The target was a putative Fis-like DNA-binding protein.

Target sequence: MTTEKPKKSAEEADLPTPLRHNVQQAIRQYLEDMGQSEPESLYRTLMAQVEPPLIEEVLRFTQGNQSKTAKILGMTRNTLRSKLNRYDIPVRNGNY

Starting antibody Fv, with VH and VL each numbered sequentially: VH: EVQLVQSGAEVKKPGSSVKVSCKASGYNFLQFPMHWVRQAPGQGLEWIGEILPLFGTTKYNQKFKDRATLTVDKSTSTAYMELSSLRSEDTAVYYCARPFTPESKTYLAVWGQGTLVTVSS VL: DIQMTQSPSSVSASVGDRVTITCKASQSEVYTYAWYQQKPGKSPKLLIYKTNNLDSGVPSRFSDSGSGTDFTLTISSLQPEDFATYFCQQRYTYGLTFGGGTKVEIK

Here is the predicted structure of the unmutated complex.
């Protein structure tokens, strides 16, 4: 082969890294980066990066309907409201 | 002490790219989102996007979606903003900023010193 | 996208005056706004978040109020160090939006 034909990037050819692997790698790095720092709740740290995009995408899908959002997420409406407040997730005035 | 220290000023030609760095210290880099905001001379603030360093997840202002790329280097606690296809309108001070808490993405409490990017022929 | 309209664009006031800056969002978002101060040549500084939660070290002469789409920042007695530009900000579904700014000049 004397000339290299254009190829898709390695990223385009590869399947996404499995979620479990990404979590493993991220947590390993997080624990290494703690160094001399006082530990904080690891569970809350991870959820603060995972739950907001999850909730936001389901809210987008339901056009802001909190009852439908809670049902899709498998949580109570009260639990959803608590998370919306905790994460400062915007709630439009009027009908969601 | 929590600090965000950005790379130095750059002068670029139209059509080129720029990559601004933001080194974080004094906190756990992976806990907090990192935002990028720019300010053209005499103008207001314009949000470019955010990155969640733990997974590298990004969200962009639609205006910049096709030209901006946010990345992190976890090993150096450094965030990067790359802007391609530069035009004179991209002349601005570019800031990295971190929110007040890990849970909130809204209130930008810690700001880098800013990086002036000048785009001229 | 949500737009933020901030007024006035500038104001000249004397030390001791009460200064009010208003910001109007094109759509309402519940409790997701903030105010920033920026002095010439410096980075913005968070001033107030979530209605009257002053950031550390912010003097009590700064206060805000807001309902629906309308938000105000008040400096009850202007001091020489308050010469700066002020920005409102809110969060919406796809990110952050800032007002155009209000330059406060002391004369």
């Amino acid at each position: 082969m004397t000339t290299e034909k254009p190829k898709k990037s390695a990223e385009e050819a590869d399947l996404p890294t499995p979620l479990r692997h990404n979590v493993q790698q991220a947590i390993r790095q997080y624990l290494e980066d703690m160094g001399q720092s006082e530990p904080e709740s690891l569970y809350r740290t991870l959820m603060a990066q995972v739950e907001p995009p999850l909730i936001e995408e389901v809210l987008r899908f339901t056009q802001g309907n909190q009852s439908k959002t809670a049902k899709i997420l498998g949580m109570t409406r009260n639990t959803l409201r608590s998370k919306l407040n905790r994460y400062d997730i915007p709630v439009r005035n009027g009908n969601y | 002490e929590v600090q965000l220290v950005q790379s130095g000023a750059e002068v670029k030609k139209p059509g080129s790219s720029v990559k601004v760095s933001c080194k974080a210290s004094g906190y756990n880099f992976l806990q907090f989102p990192m935002h990028w905001v720019r300010q053209a001379p005499g103008q207001g603030l314009e949000w470019i996007g955010e990155i969640l360093p733990l997974f590298g997840t990004t969200k962009y202002n639609q205006k910049f979606k096709d030209r901006a790329t946010l990345t992190v280097d976890k090993s150096t606690s450094t965030a990067y903003m790359e802007l391609s296809s530069l035009r004179s309108e991209d002349t601005a001070v570019y800031y990295c900023a971190r929110p007040f808490t890990p849970e909130s993405k809204t209130y930008l409490a810690v700001w880098g010193q800013g990086t002036l990017v000048t785009v001229s022929s | 996208d949500i737009q933020m309209t901030q007024s006035p664009s500038s104001v000249s006031a004397s030390v001791g005056d009460r200064v009010t800056i208003t910001c109007k969002a094109s759509q309402s978002e519940v409790y997701t706004y903030a105010w920033y101060q920026q002095k010439p040549g410096k980075s913005p500084k968070l001033l107030i978040y979530k209605t009257n939660n002053l950031d550390s070290g912010v003097p009590s002469r700064f206060s805000d109020s807001g309902s629906g789409t309308d938000f105000t920042l008040t400096i009850s007695s202007l001091q020489p160090e308050d010469f700066a530009t002020y920005f409102c900000q809110q969060r919406y579904t796809y990110g952050l939006t800032f007002g155009g700014g209000t330059k406060v000049e002391i004369k």

All structures and binding effects described here were computed, not measured.

## Variant 1

VH L54N+S104T was combined with VL R91V. Originally, VH Leu54 lay against target Ala26, Leu46 and Gln49, VH Ser104 hydrogen-bonded to target Asp88, and VL Arg91 formed a salt bridge with target Glu56. When binding was assessed, the variant was predicted to bind less strongly than the starting design, which remained the running best. No reliable complex was obtained. Loss of nonpolar packing or of the charge pair may have contributed.

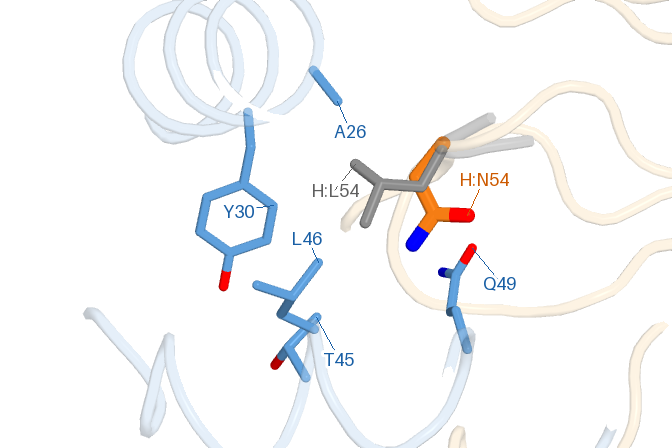
VH L54N is overlaid on the earlier pose near target Ala26, Leu46 and Gln49, with the old side chain gray, the new one orange and target residues blue. The close-ups each come from a single predicted structure, whose polar contacts are dashed; the text follows the consensus of the predictions, so the two can differ.

## Variant 2

VH N28S+Q31E was combined with VL R91Y. VH Asn28 had rested on target Tyr30, VH Gln31 had hydrogen-bonded to target Tyr30 and Thr45, and VL Arg91 had paired with target Glu56. The predicted outcome for target engagement was a loss. The variant could not be placed with confidence. Adding an acid while removing a base possibly suited the target's acidic groups poorly.

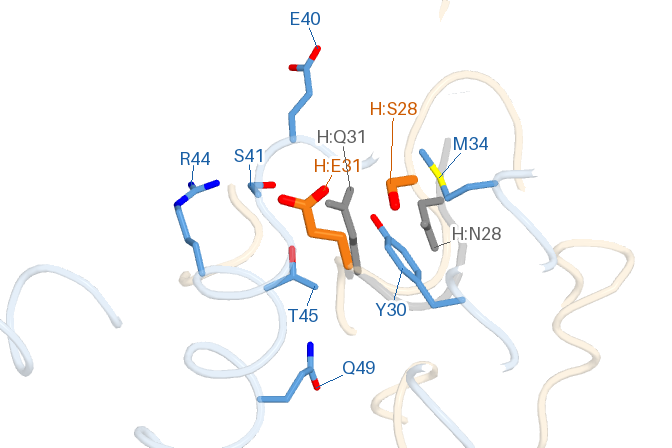
VH N28S+Q31E is shown near target Tyr30, Glu40 and Thr45.

## Variant 3

VH Q31Y+T106H was combined with VL E29Y. VH Gln31 had contacted target Tyr30 and Thr45, whereas VH Thr106 only grazed target Asp88, and VL Glu29 the target's Pro90 to Arg92 loop. In the running best, these replacements seemed roughly inconsequential for predicted binding, and they were not kept. VH Tyr31 retained the hydrogen bond to target Tyr30 but not Thr45, VH His106 met target Asp88, and VL Tyr29 lay along the loop, bonding to target Arg92. The added contact brought no evident benefit.

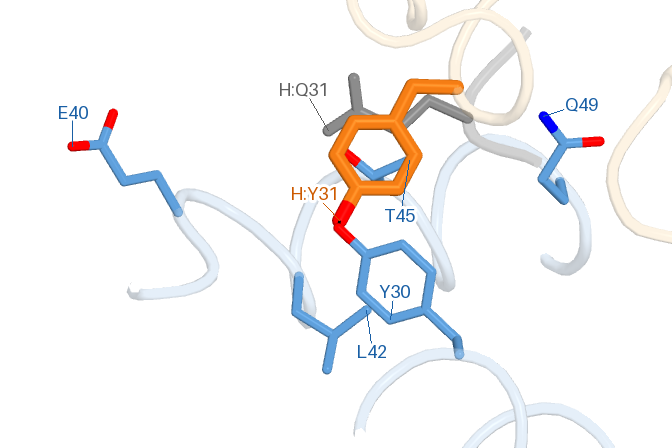
VH Q31Y is shown with target Tyr30 and Thr45.

## Variant 4

VH Q31S+L52M was combined with VL E29I. VH Gln31 had engaged target Tyr30 and Thr45, VH Leu52 had lain against target Gln49, and VL Glu29 had skimmed the target's Pro90 loop. Benchmarked against the running best, the variant ranked about equally for predicted binding and was set aside. VH Ser31 still bonded to target Tyr30, and VH Met52 still met target Gln49. New packing on target Tyr30 and Asp33 may have offset losses that included the salt bridge from VH Lys59 to target Glu56.

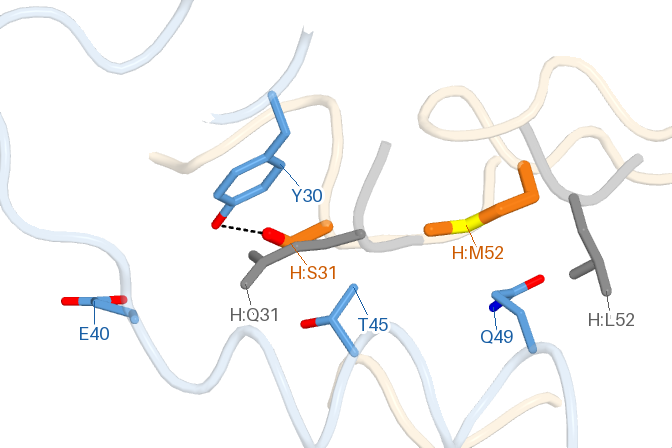
VH Q31S+L52M is shown near target Tyr30, Thr45 and Gln49.

## Variant 5

The replacements were VL Y31F+T32H. VL Tyr31 had made no stable target contact, and VL Thr32 had brushed target Asp88 and Pro90. The variant was predicted to engage the target more strongly than the running best did, and it took that place. Neither new side chain made a persistent contact, and VL contacts with target Pro90 and Asn93 were lost, so the contacts did not explain the gain.

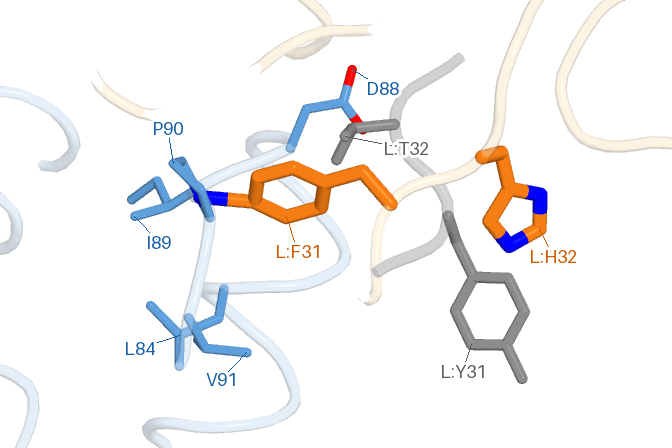
VL Y31F+T32H is shown near target Asp88, Pro90 and Val91.

## Variant 6

VH Y107W was combined with VL V30Y+K50H. In the running best, VL Val30 rested on target Val91, while VH Tyr107 and VL Lys50 lightly touched target Asp88. On assessment, the variant was predicted to bind less strongly than the running best. VL Tyr30 covered target Pro90 and Val91, VH Trp107 remained marginal, and VL His50 made no stable contact. Removing a positive charge near target Asp88 may have outweighed the extra packing.

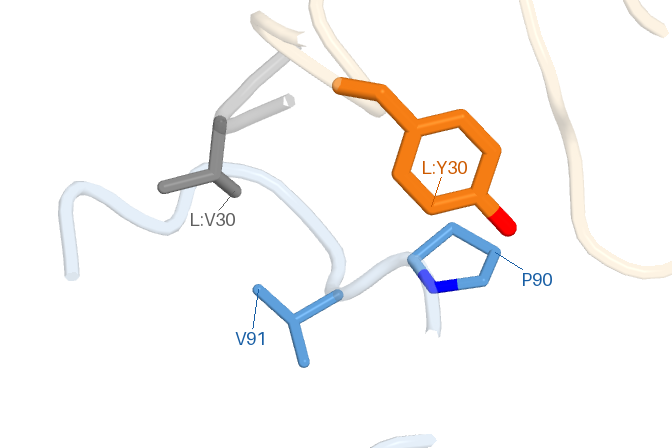
VL V30Y is shown with target Pro90 and Val91.

## Variant 7

The replacements were VH F55Y+Y107R. VH Phe55 had nestled among target Asn22, Val23, Ala26, Leu46 and Val50, and VH Tyr107 had grazed target Asp88. The computed outcome for engagement was a large loss. No dependable binding geometry emerged. A hydroxyl would plausibly be costly to bury in that largely nonpolar patch, although the arginine could also have been responsible.

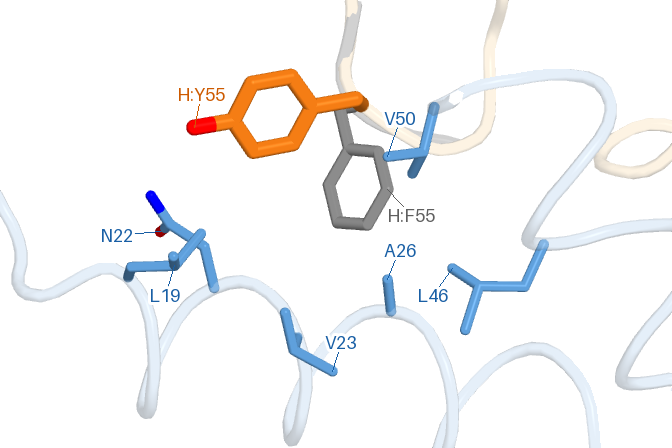
VH F55Y is overlaid on the earlier pose among target Val23, Ala26, Leu46 and Val50.

## Variant 8

VH N28S+Q31E was combined with VL F31N. VH Asn28 had contacted target Tyr30, VH Gln31 had contacted target Tyr30 and Thr45, and VL Phe31 had lacked a steady partner. Placed in the running best, the set seemed unfavorable to predicted binding. VH Glu31 bonded to target Ser41, but both new VH residues left target Tyr30, and the backbone hydrogen bond between VH Leu54 and target Gln49 disappeared. The acid may have shifted the loop, perhaps through repulsion from nearby target Glu40.

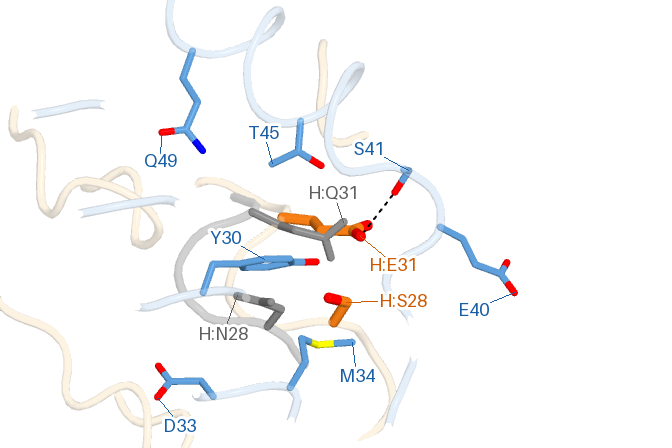
VH N28S+Q31E is shown near target Tyr30, Glu40, Ser41 and Thr45.

## Variant 9

The replacements were VH N28A+P102I. VH Asn28 had leaned on target Tyr30, and VH Pro102 had scarcely reached target Arg44 and Ala48. Against the running best, the variant ranked about equally for computed binding and was not retained. VH Ala28 lost its contact, while VH Ile102 settled against target Arg44. The two effects may have cancelled, or both may have been small.

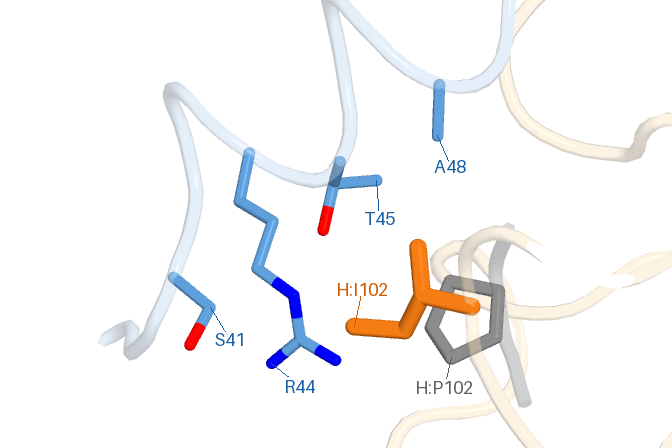
VH P102I is shown with target Arg44 and Ala48.

## Variant 10

VH E103R+S104Y was combined with VL E29D. VH Glu103 had formed a salt bridge with target Arg44 and lain against target Arg86 and Tyr87. VH Ser104 had bonded to target Asp88, and VL Glu29 had been peripheral. The variant was predicted to engage the target far less strongly than the running best did. It yielded no trustworthy complex. Placing a positive charge beside two target arginines was a likely cause, possibly compounded by the tyrosine's bulk.

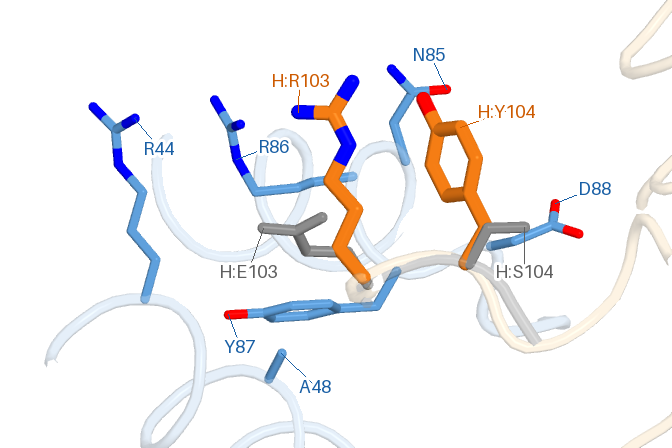
VH E103R+S104Y is shown near target Arg44, Arg86, Tyr87 and Asp88.

## Variant 11

The replacements were VL F31N+R91Y. In the running best, VL Phe31 had no regular partner and VL Arg91 lay against target Asp88. Binding was assessed, and the variant was expected to bind less strongly than the running best. VL Tyr91 hydrogen-bonded to target Glu56 and met Pro90, but VH Leu54 lost its contact with target Leu46 and its backbone bond with Gln49. A neutral ring probably suited this acidic region less well than arginine, although the other replacement could have contributed.

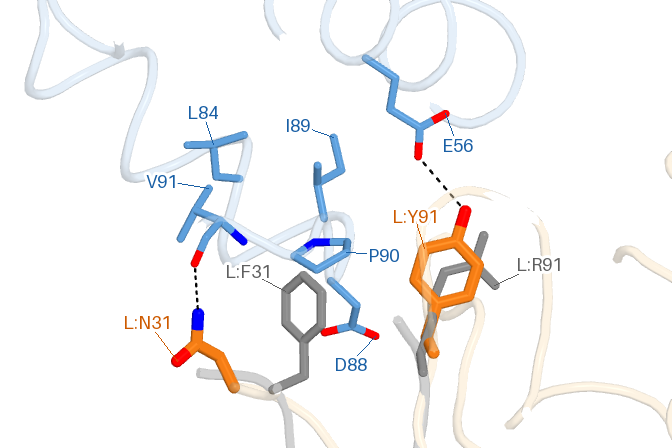
VL F31N+R91Y is shown near target Glu56, Asp88 and Pro90.

## Variant 12

VH F55Y+E103L was combined with VL Y92W. VH Phe55 had occupied the nonpolar patch around target Val23 and Leu46, VH Glu103 had paired with target Arg44, and VL Tyr92 had brushed target Pro90. The modelled outcome for engagement was a large loss. The binder's position was too uncertain to assign contacts. As in variant 7, a buried hydroxyl was a plausible liability, here accompanied by removal of a salt-bridging acid.

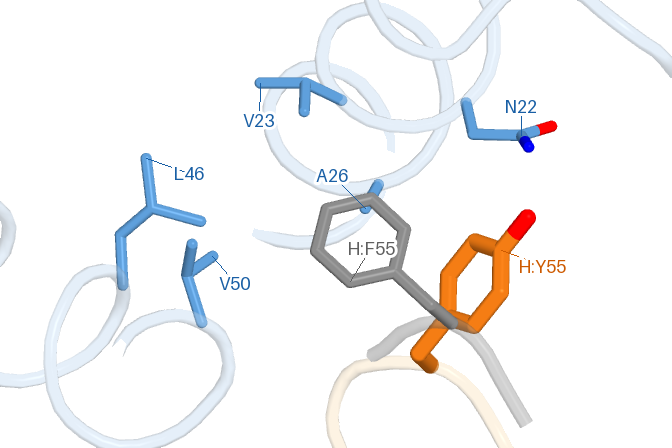
VH F55Y is shown among target Asn22, Val23, Ala26, Leu46 and Val50.

## Variant 13

The replacements were VH Q31E+T106R. VH Gln31 had rested on target Tyr30 and Thr45, and VH Thr106 had hydrogen-bonded to target Asp88. Introduced into the running best, the pair seemed strongly unfavorable to predicted binding. No credible arrangement was found. Glutamate at VH 31 again accompanied a loss, and arginine may have been too long to replace the threonine's bond, despite its complementary charge.

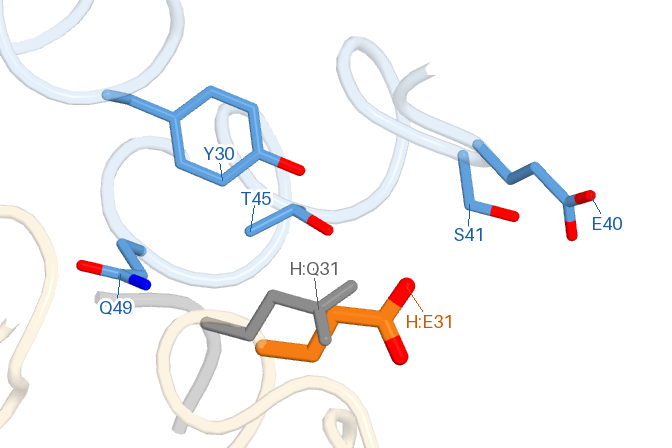
VH Q31E is shown near target Tyr30, Glu40 and Thr45.

## Variant 14

The replacements were VH Q31S+T101S+P102I. VH Gln31 had contacted target Tyr30 and Thr45, VH Thr101 had made no lasting contact, and VH Pro102 had skimmed target Arg44 and Ala48. Benchmarked against the running best, the variant ranked higher for predicted binding, and all three replacements were carried forward. VH Ser31 hydrogen-bonded to target Thr45, VH Ile102 lay against target Arg44, and VH Ser101 stayed unengaged. Q31S and P102I had each appeared in a neutral variant, so the gain may have depended on their combination or on a loop adjustment from T101S.

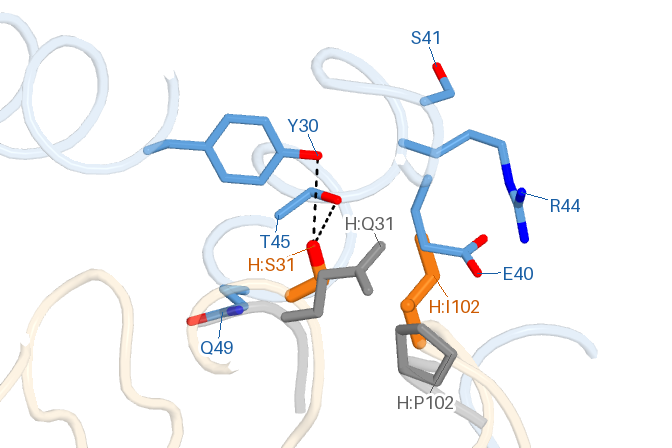
VH Q31S+P102I is shown near target Tyr30, Arg44 and Thr45.

## Variant 15

The replacements were VH L52Q+P53H+E103L. VH Leu52 and, marginally, VH Pro53 had touched target Gln49, while VH Glu103 had paired with target Arg44. The variant was computed to engage the target less strongly than the running best did. VH Gln52 kept its contact and VH His53 had none that persisted. VH Leu103 fitted against target Arg44, Arg86 and Tyr87 without a salt bridge, suggesting that packing could not substitute for charge, though its effect was not isolated.

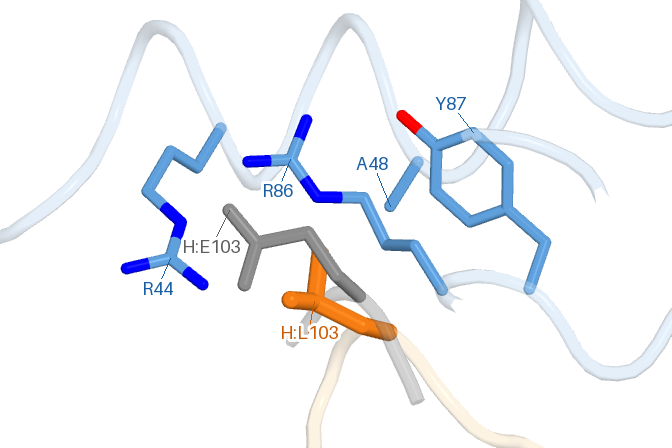
VH E103L is shown with target Arg44, Arg86 and Tyr87.

## Variant 16

VH N28S+T106L was combined with VL Y94K. VH Asn28 had contacted target Tyr30, VH Thr106 had bonded to target Asp88, and VL Tyr94 had grazed target Tyr96. When assessed, the variant was predicted to bind less strongly than the running best. Both new VH residues made only glancing contact, VL Lys94 had no steady partner, and VL Arg91 no longer lay against target Asp88. Exchanging a hydroxyl for a nonpolar group beside that acid may have contributed.

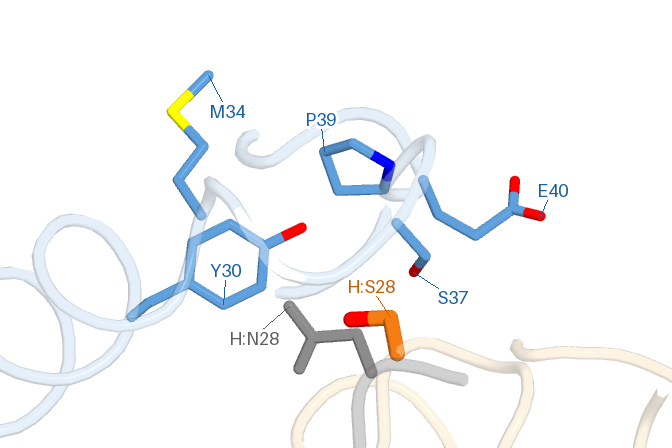
VH N28S is shown near target Tyr30 and Met34.

## Variant 17

VH K105S was combined with VL V30L+Y94E. VH Lys105 had brushed target Pro52 and Asp88, VL Val30 by then had no stable contact, and VL Tyr94 had skimmed target Tyr96. The predicted outcome for engagement was an improvement, and the variant became the running best. Of the new residues, only VL Leu30 reached the target, lightly, at Val91. Elsewhere, VH Ser31 gained a backbone hydrogen bond with target Gln49, and VH Leu52 met target Pro53. The benefit was perhaps indirect and could not be assigned to one replacement.

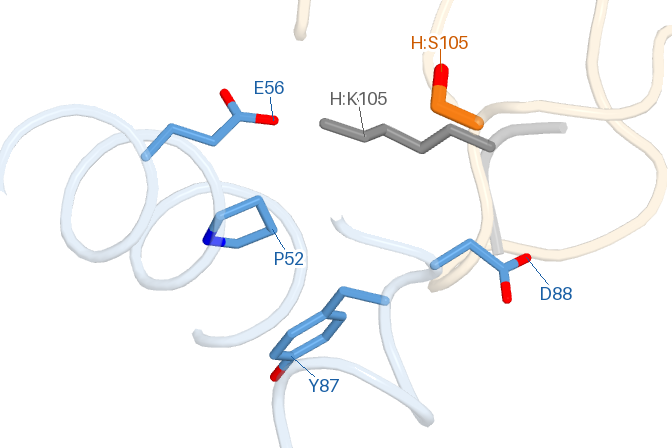
VH K105S is shown near target Pro52, Glu56 and Asp88.

## Variant 18

VH S31Y+E103D was combined with VL L30V. VH Ser31 had shared a backbone bond with target Gln49, VH Glu103 had paired with target Arg44, and VL Leu30 had grazed target Val91. In the running best, the set seemed strongly unfavorable to predicted binding and was discarded. Yet VH Tyr31 bonded to target Tyr30 and the Glu40 backbone, and VH Asp103 formed salt bridges with target Arg44 and Arg86. Although packing on target Gln29 was lost, the contacts did not account for so large a decline.

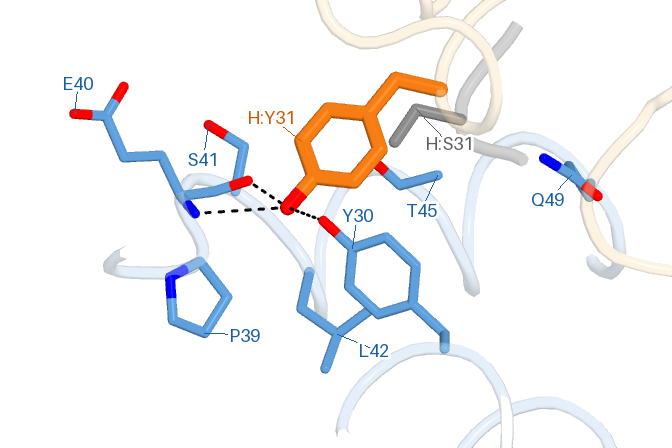
VH S31Y is shown near target Tyr30, Glu40, Thr45 and Gln49.

## Final design

Variant 17 was the overall best, carrying VH Q31S+T101S+P102I+K105S and VL V30L+Y31F+T32H+Y94E. Its predicted binding ranked far above that of the starting design, and its interface was modelled with moderate confidence.

Final sequence: VH: EVQLVQSGAEVKKPGSSVKVSCKASGYNFLSFPMHWVRQAPGQGLEWIGEILPLFGTTKYNQKFKDRATLTVDKSTSTAYMELSSLRSEDTAVYYCARPFSIESSTYLAVWGQGTLVTVSS VL: DIQMTQSPSSVSASVGDRVTITCKASQSELFHYAWYQQKPGKSPKLLIYKTNNLDSGVPSRFSDSGSGTDFTLTISSLQPEDFATYFCQQRYTEGLTFGGGTKVEIK

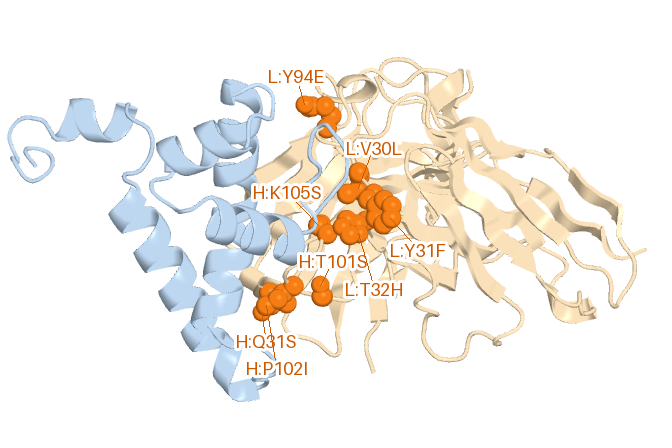
The final complex is shown with the target pale blue, the binder pale orange and side chains that differ from the start as orange spheres.

## What the predictions favored

On the target's helices, the predictions favored nonpolar side chains: VH Leu54 and Phe55 against the patch formed by target Val23, Ala26, Leu46 and Val50, flanked by VH Leu30 and Leu52, with backbone hydrogen bonds to target Gln49. Elsewhere they favored complementary charges, with VH Glu103 at target Arg44, VH Lys59 and VL Arg91 at target Glu56, and VL Lys50 at target Asp88, supported by the hydroxyl of VH Ser104. Serines at VH 31, 101 and 105, isoleucine at VH 102 and the retained VL replacements were favored as parts of combinations.

The choices to avoid, all inferred from grouped replacements, were added polarity at VH 54 or 55, glutamate at VH 31, serine at VH 28, leucine or arginine at VH 106, and loss of positive charge at VL 50 or 91. Every replacement tried for VH Glu103, even aspartate, accompanied weaker predicted binding.